Recognition of a NIPSNAP domain protein by a helical minibinder

A site that mixes aromatic, aliphatic and charged groups asks a binder to cover nonpolar surface without depriving polar atoms of partners. The target, a NIPSNAP domain-containing protein from Mycobacteriales, posed this problem with a helix bearing two tryptophans and an arginine, some neighboring strand residues and the end of its own chain.

Target sequence: MSIQREYPASGAREYRGAPGHREIAPPPTRSPPTFGYMDDRTLYIIDRVVLKPGTARAFLDAYLTGYVPGARERGLTLERILVSPPVWIEGEPNTVTATWTVRGPSEWWAAAVRGRHDPGPARWWESMAPMIAERSRSTAAHHEDVAGLCDV

Starting design, a minibinder of 81 residues: DQINPLLYFMILQRAGIPVKEIDEFLLELKKAWPKMPKKDRERVRQLMKEILKIVNAGGGDAREKSRKVLAKIKEIIKKYQ

In silico complex, binder last:
């Protein structure tokens, strides 16, 4: 646990681990992908970024242009970005909350590994550090999905 | 049928295992899983449930106990590398 936890999306550096995960067992089914398969449950990855006074607009512009495209390439879908308070006031901080989705635990982990092993996200966050008062990342699910996600 | 890497990640992180080590473990488990017979897959699940119980009970030795159980899982994985 750390204040700057970059998992699932941002690792400090790309770690390639052992190669050889090219052998993925094919689905046994010949029919179309089934709905409701456990791995399809939506997981949310929530970045909460508290910006220093007067910096949130510049941060948001940099996020949209410099962070968002890479996150999409890693498999994340941008659901929304919210700014609170919803106005730019020079002497006041804003919190930017970005919510991303992935479809299921396997895609969650794959995106996290890509982010941890790619130096780009870590460098990007480091370059933004002068603007950031604090930030955190959490993983969430719809409350109805949690029981199924707990099946070991 | 398939492992749940989110759940396994969360259990091991709660057990105090460093993220880099968790990623390495999950990668090796993912590679071994298709080759692993049902008996060994169930043994891995049992051992992960043991780690979860250790984490839920807490205590100052939870990390050490969890690592011992994790080592047993790694021995199973080695059979299929």

All structures and outcomes described here were computed rather than measured, with effects on binding assessed from models of the complex.

At the outset, the binder's first helix lay against target Pro105, Trp108 and Trp109 and reached the C-terminal residue, Val152. Its second helix met target Trp109 and Arg116, and its third also met Val152. Each mutant was made from, and compared with, the best design up to that point, called the parent sequence.

1. With binder Phe9 changed to Trp and Leu26 to Phe, predicted binding dropped sharply. Trp9 kept the contacts of Phe9 with target Trp108 and Arg116 but exchanged Tyr7 for Ile3, while Phe26 stayed on target Trp109 and added Phe35. The binder moved, and its Asp23 lost a hydrogen bond to Trp109. The larger rings may have crowded the target helix, although neither change was tested alone. The parent sequence was retained.

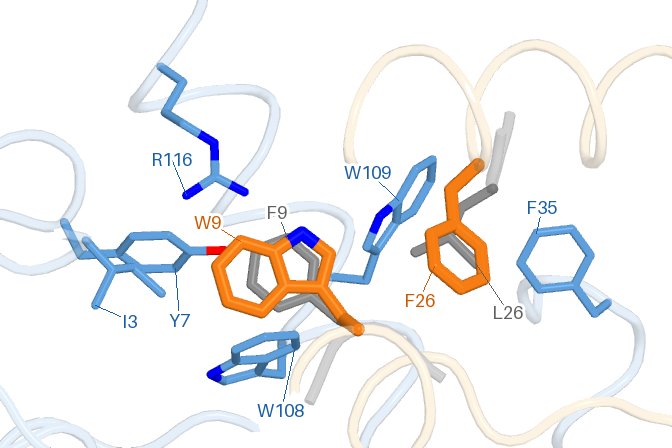
Binder Phe9 to Trp and Leu26 to Phe, with old side chains in gray, new ones in orange, and target residues including Phe35, Trp108, Trp109 and Arg116 in blue. Each close-up shows one of several predicted models, with close polar atoms joined by dashes; the text counts only contacts that most of the models share.

2. After the change of Pro34 to Glu in the binder's second helix, computed affinity held about steady. Neither residue made lasting contact with the target, which probably explained why a new charge and a freer backbone mattered so little. The change was not kept.

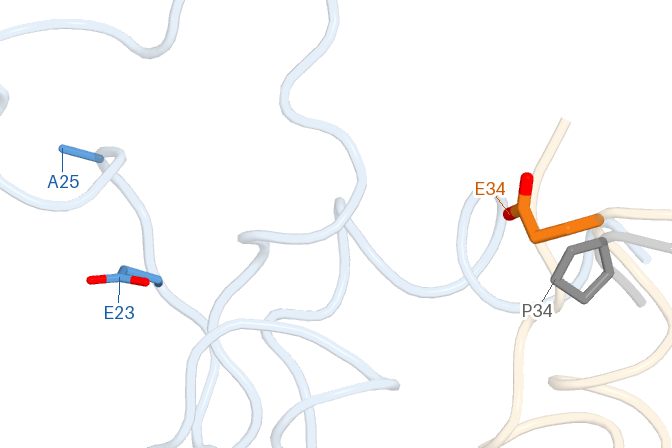
Binder Pro34 to Glu, with target Glu23 and Ala25.

3. Changing Leu6 to Met in the binder's first helix had a favorable effect on modelled binding. Both side chains rested against target Leu43, Pro105 and Trp108, so the gain came with no new partner at this position, although the binder shifted. Unbranched and more flexible than leucine, methionine may have conformed better to the same nonpolar patch. This mutant became the parent sequence.

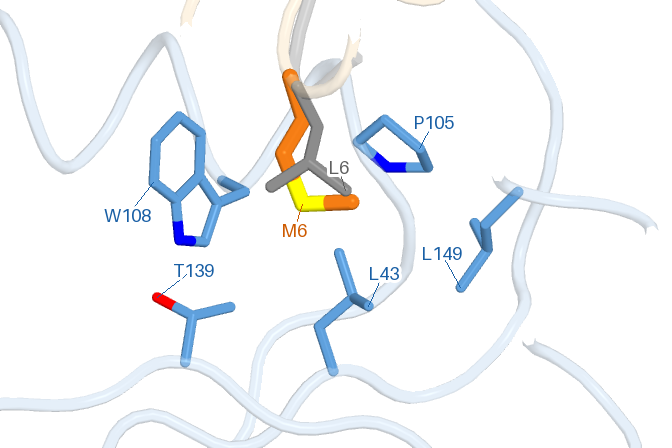
Binder Leu6 to Met, with target Leu43, Pro105 and Trp108.

4. When binder Pro5 was changed to Phe, the complex was predicted to be tighter. Proline, at the start of the first helix, had touched target Pro105, Ser106 and Trp109. Phenylalanine gave up Pro105 but plausibly offered a broader nonpolar face to the indole of Trp109. Nearby, binder Asn4 gained a hydrogen bond to the backbone of target Asp151, and binder Met6 reached target Leu149. The change was carried forward.

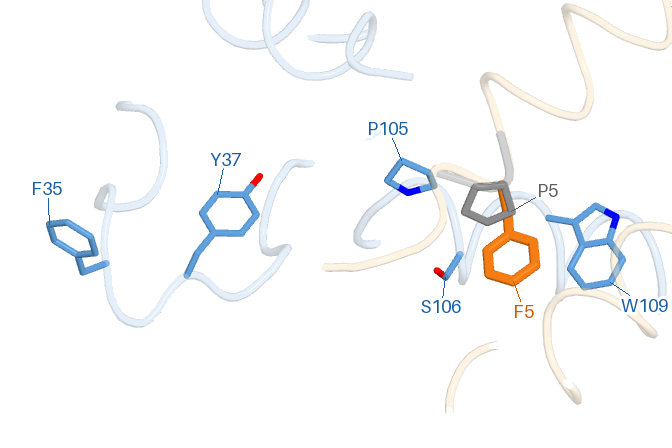
Binder Pro5 to Phe, with target Pro105, Ser106 and Trp109.

5. Predicted affinity after the change of binder Phe5 to Tyr stood roughly level with that of the parent sequence. Tyrosine lay against target Ser106 and Trp109 just as phenylalanine had, and its hydroxyl formed no new hydrogen bond to the target. The shared benzene ring appeared to do the work, and Phe5 stayed.

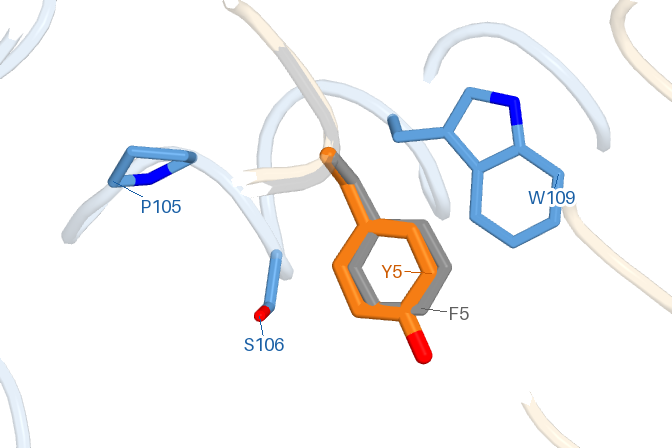
Binder Phe5 to Tyr, with target Ser106 and Trp109 and the old binder superimposed on the new pose.

6. Given the changes of binder Phe9 to Leu and Met48 to Asp, computed binding fell steeply. Leu9 still met target Trp108 but no longer reached Arg116. In the third helix, Met48 had only grazed target Val152, whereas Asp48 pressed against it. The binder shifted, and its Lys49 lost contact with Val152 as its Asn4 gained it. Removing the ring, placing an acid beside a nonpolar terminal residue, or both could have been responsible. Neither change was kept.

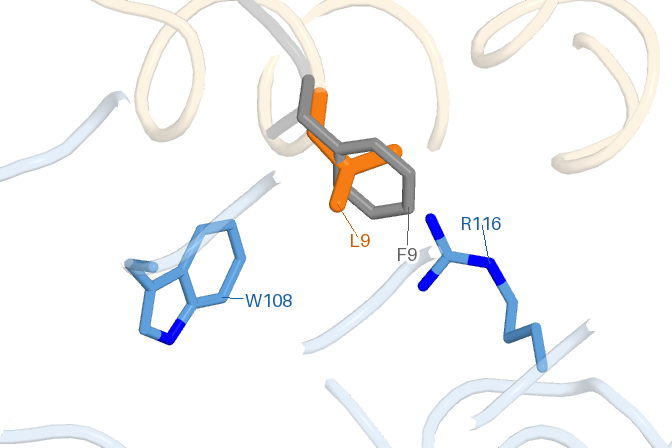
Binder Phe9 to Leu, with target Trp108 and Arg116 and the old binder overlaid on the new pose.

7. As a result of changing binder Met6 to Ile and Leu7 to Phe, expected affinity decreased. Ile6 retained target Leu43, Pro105 and Trp108 but lost Leu149. Phe7 added target Asp151 to the contacts that leucine had made with Cys150 and Val152. Branching close to the backbone at position 6 or a rigid ring at position 7 may have spoiled the fit, but their effects could not be separated. The parent sequence stood.

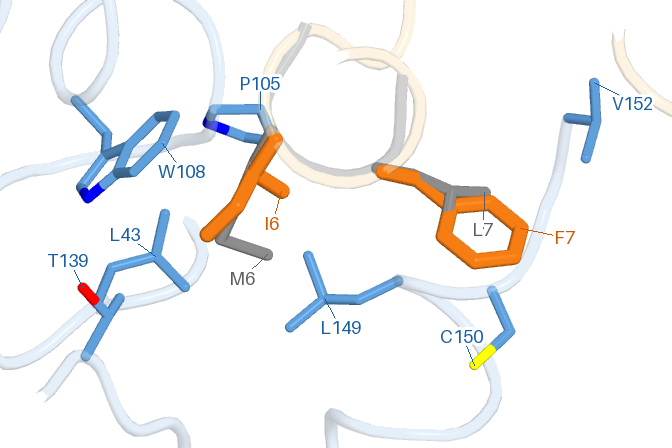
Binder Met6 to Ile and Leu7 to Phe, with target Leu43, Trp108, Cys150 and Val152 and the old binder laid over the new pose.

8. For the changes of binder Tyr8 to Arg and Leu27 to Glu, the predicted effect on binding was favorable. Tyrosine had simply leaned on target Val152, while arginine kept that contact and formed a hydrogen bond to its backbone. Binder Arg45 switched from packing to hydrogen bonding with the same backbone, and binder Ile11 came against Val152, although Met6 left target Leu149. Since a free C-terminus carries a carboxylate, arginine was a plausible match. Position 27 only brushed target Trp109 in either form, yet a contribution from Glu27 could not be excluded. Both changes entered the parent sequence.

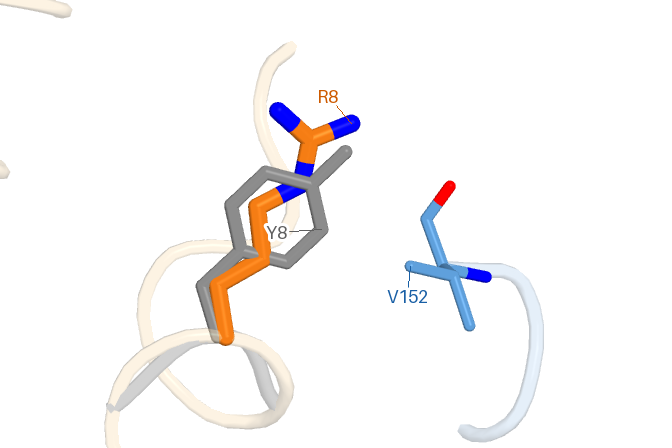
Binder Tyr8 to Arg, with target Val152 and the old binder superimposed on the new pose.

9. When Met48 to Leu and Leu52 to Gln were introduced into the binder's third helix, the modelled complex was much weaker. Met48 had by now settled against target Val152, but Leu48 found no lasting partner. The binder moved, and its Leu7 and Ile11 also lost Val152. Position 52 had no persistent target contact before or after, so any harm from the polar glutamine was probably indirect, perhaps through packing between the binder's helices. Both changes were discarded.

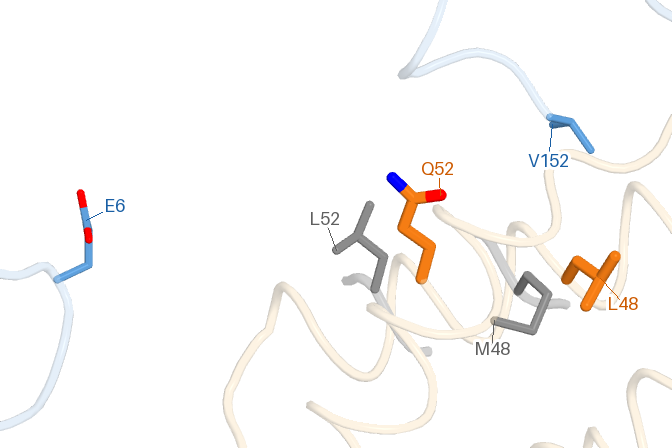
Binder Met48 to Leu and Leu52 to Gln, with target Glu6 and Val152.

10. Computed affinity after the change of binder Asp23 to Met stood far below that of the parent sequence. From the second helix, aspartate had accepted a hydrogen bond from target Trp109 and formed a salt bridge with Arg116. Methionine replaced these with packing against Trp109, Ala112, Val113 and Arg116. The binder shifted, losing some first-helix contacts, and new salt bridges from its Glu24 and Glu27 to Arg116 did not compensate. The placement of the carboxylate thus seemed to matter, and Asp23 was retained.

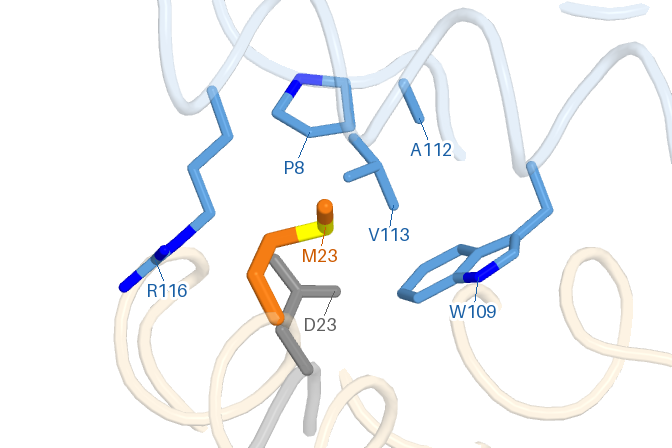
Binder Asp23 to Met, with target Trp109, Ala112, Val113 and Arg116.

11. With binder Gln2 changed to Leu and Met10 to Val, predicted binding dropped. In the binder's opening loop, position 2 traded target Tyr37 for Asp39, an unpromising partner for leucine. In the first helix, the shorter valine lost the contact that methionine had made with target Trp108. Either change could have accounted for the decline, and neither was adopted.

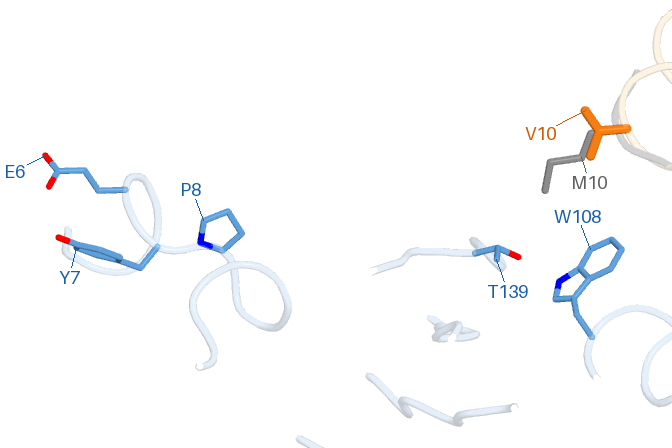
Binder Met10 to Val, with target Trp108 and Thr139.

12. As a result of changing binder Phe5 to His, modelled affinity decreased greatly. Histidine still touched target Ser106 and Trp109 and even formed a hydrogen bond to Ser106, although the binder was displaced. The contacts alone did not explain the loss. Since tyrosine had been tolerated, the smaller, more polar imidazole may have covered Trp109 less well and cost more to remove from water. Phe5 remained.

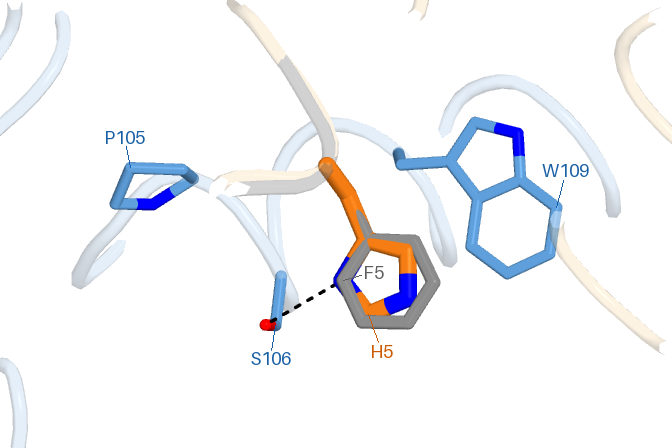
Binder Phe5 to His, with target Pro105, Ser106 and Trp109.

13. The change of binder Asp23 to Asn was strongly unfavorable for predicted binding. The neutral amide touched target Arg116 and formed a hydrogen bond to it, but the salt bridge and the bond to Trp109 disappeared. As the binder moved, its Asn4 lost target Pro105 and a hydrogen bond to the Leu149 backbone. Because asparagine nearly matches aspartate in size, this result, with that for methionine, pointed to a need for the carboxylate itself. The mutant was set aside.

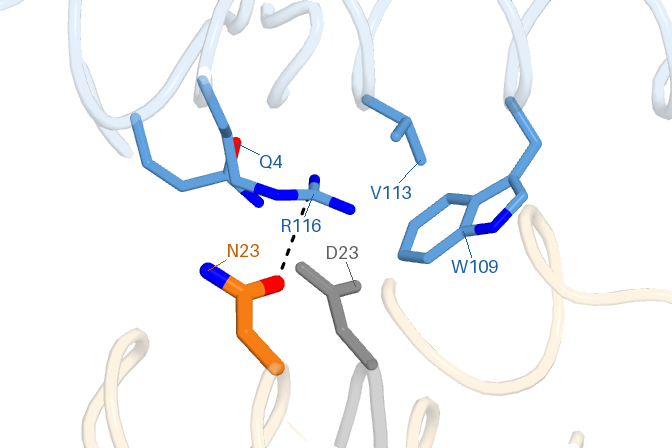
Binder Asp23 to Asn, with target Trp109, Val113 and Arg116.

14. When binder Met6 was changed to Glu, the complex was predicted to be far weaker. The binder could not be placed reliably, so no new contacts could be assigned. Methionine had sat among target Leu43, Pro105 and Trp108, where a carboxylate would presumably have shed water without finding a countercharge. Met6 was kept.

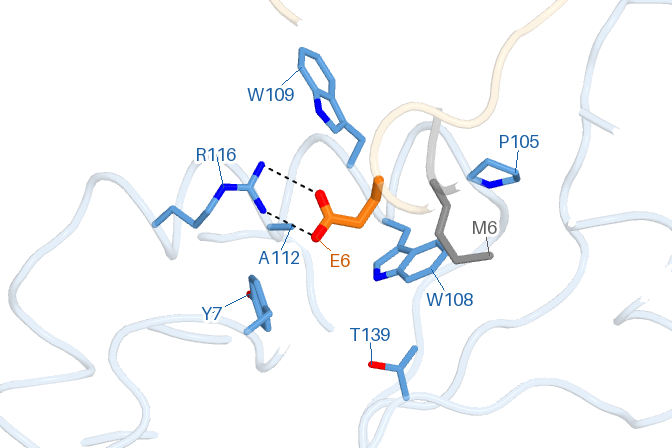
Binder Met6 to Glu, with target Pro105, Trp108 and Trp109.

15. Expected affinity after the changes of binder Leu7 to Ala and Leu52 to Met stood about level with that of the parent sequence. Leu7 had rested on target Cys150 and Val152, whereas alanine merely skimmed Leu149 and Val152. Position 52 still lacked a lasting target contact. Binder Arg8 lost its packing against Val152, but renewed packing of binder Met6 on Leu149 and Arg45 on Val152 may have offset the losses. The parent sequence was unchanged.

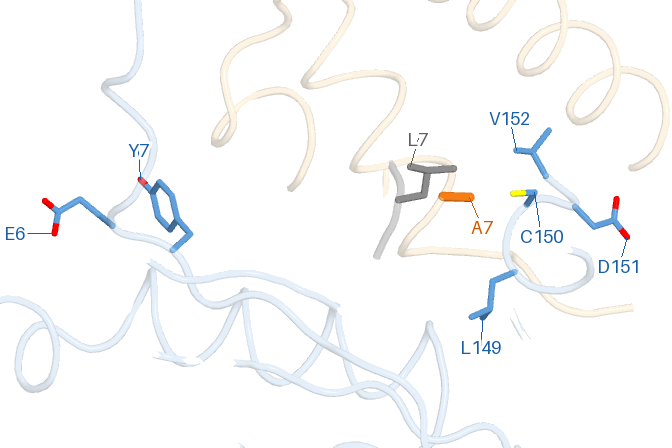
Binder Leu7 to Ala, with target Leu149, Cys150 and Val152.

16. Given the changes of binder Leu7 to Phe and Arg45 to Tyr, computed binding dropped. Phe7 met target Cys150 and Val152 as leucine had, while Tyr45 lay against Val152 without arginine's hydrogen bond to its backbone. The binder shifted, and its Ile11 lost Val152. The missing bond and the extra bulk at position 7 were both plausible causes, and neither change was kept.

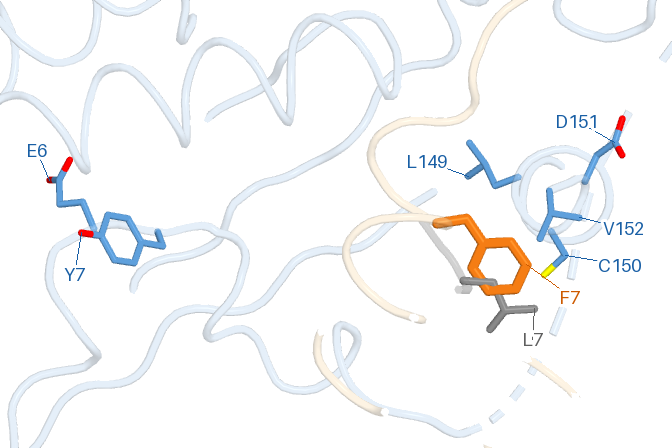
Binder Leu7 to Phe, with target Cys150, Asp151 and Val152.

The best design was therefore mutant 8, which carried Pro5 to Phe, Leu6 to Met, Tyr8 to Arg and Leu27 to Glu. Its interface was modelled with confidence, and its predicted binding was far better than that of the starting design.

Final sequence: DQINFMLRFMILQRAGIPVKEIDEFLEELKKAWPKMPKKDRERVRQLMKEILKIVNAGGGDAREKSRKVLAKIKEIIKKYQ

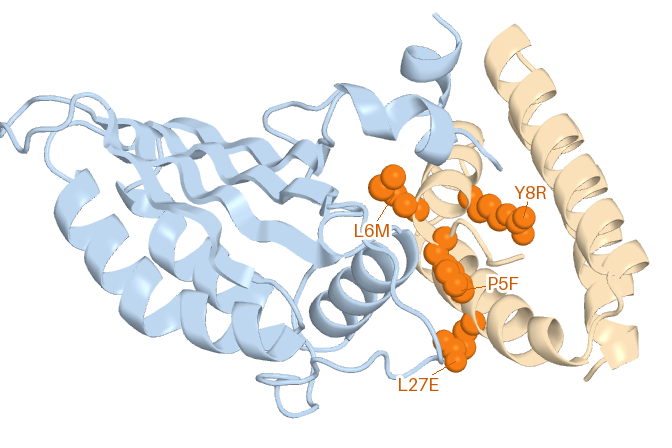
The whole final complex, with the target in pale blue, the binder in pale orange and the side chains that differ from the start as orange spheres.

Against the target's tryptophan-bearing helix, the predictions favored Phe or Tyr at binder position 5 to cover Trp109, a flexible nonpolar Met at position 6 for Leu43, Pro105 and Trp108, and Asp at position 23 to link Trp109 and Arg116. These preferences rested on single changes. Paired changes suggested, less firmly, keeping binder Phe9 and Met10 against target Trp108, and surrounding target Val152 with nonpolar Met48 and the hydrogen-bond donors Arg8 and Arg45, with Arg8 tested only alongside Glu27.

The predictions disfavored histidine at binder position 5, an acid at position 6 and loss of the carboxylate at position 23. Phenylalanine at position 7 was also suspect, though never tested alone. Overall, the models favored nonpolar cover for the target's nonpolar surfaces and well-placed opposite charges at its arginine and chain terminus.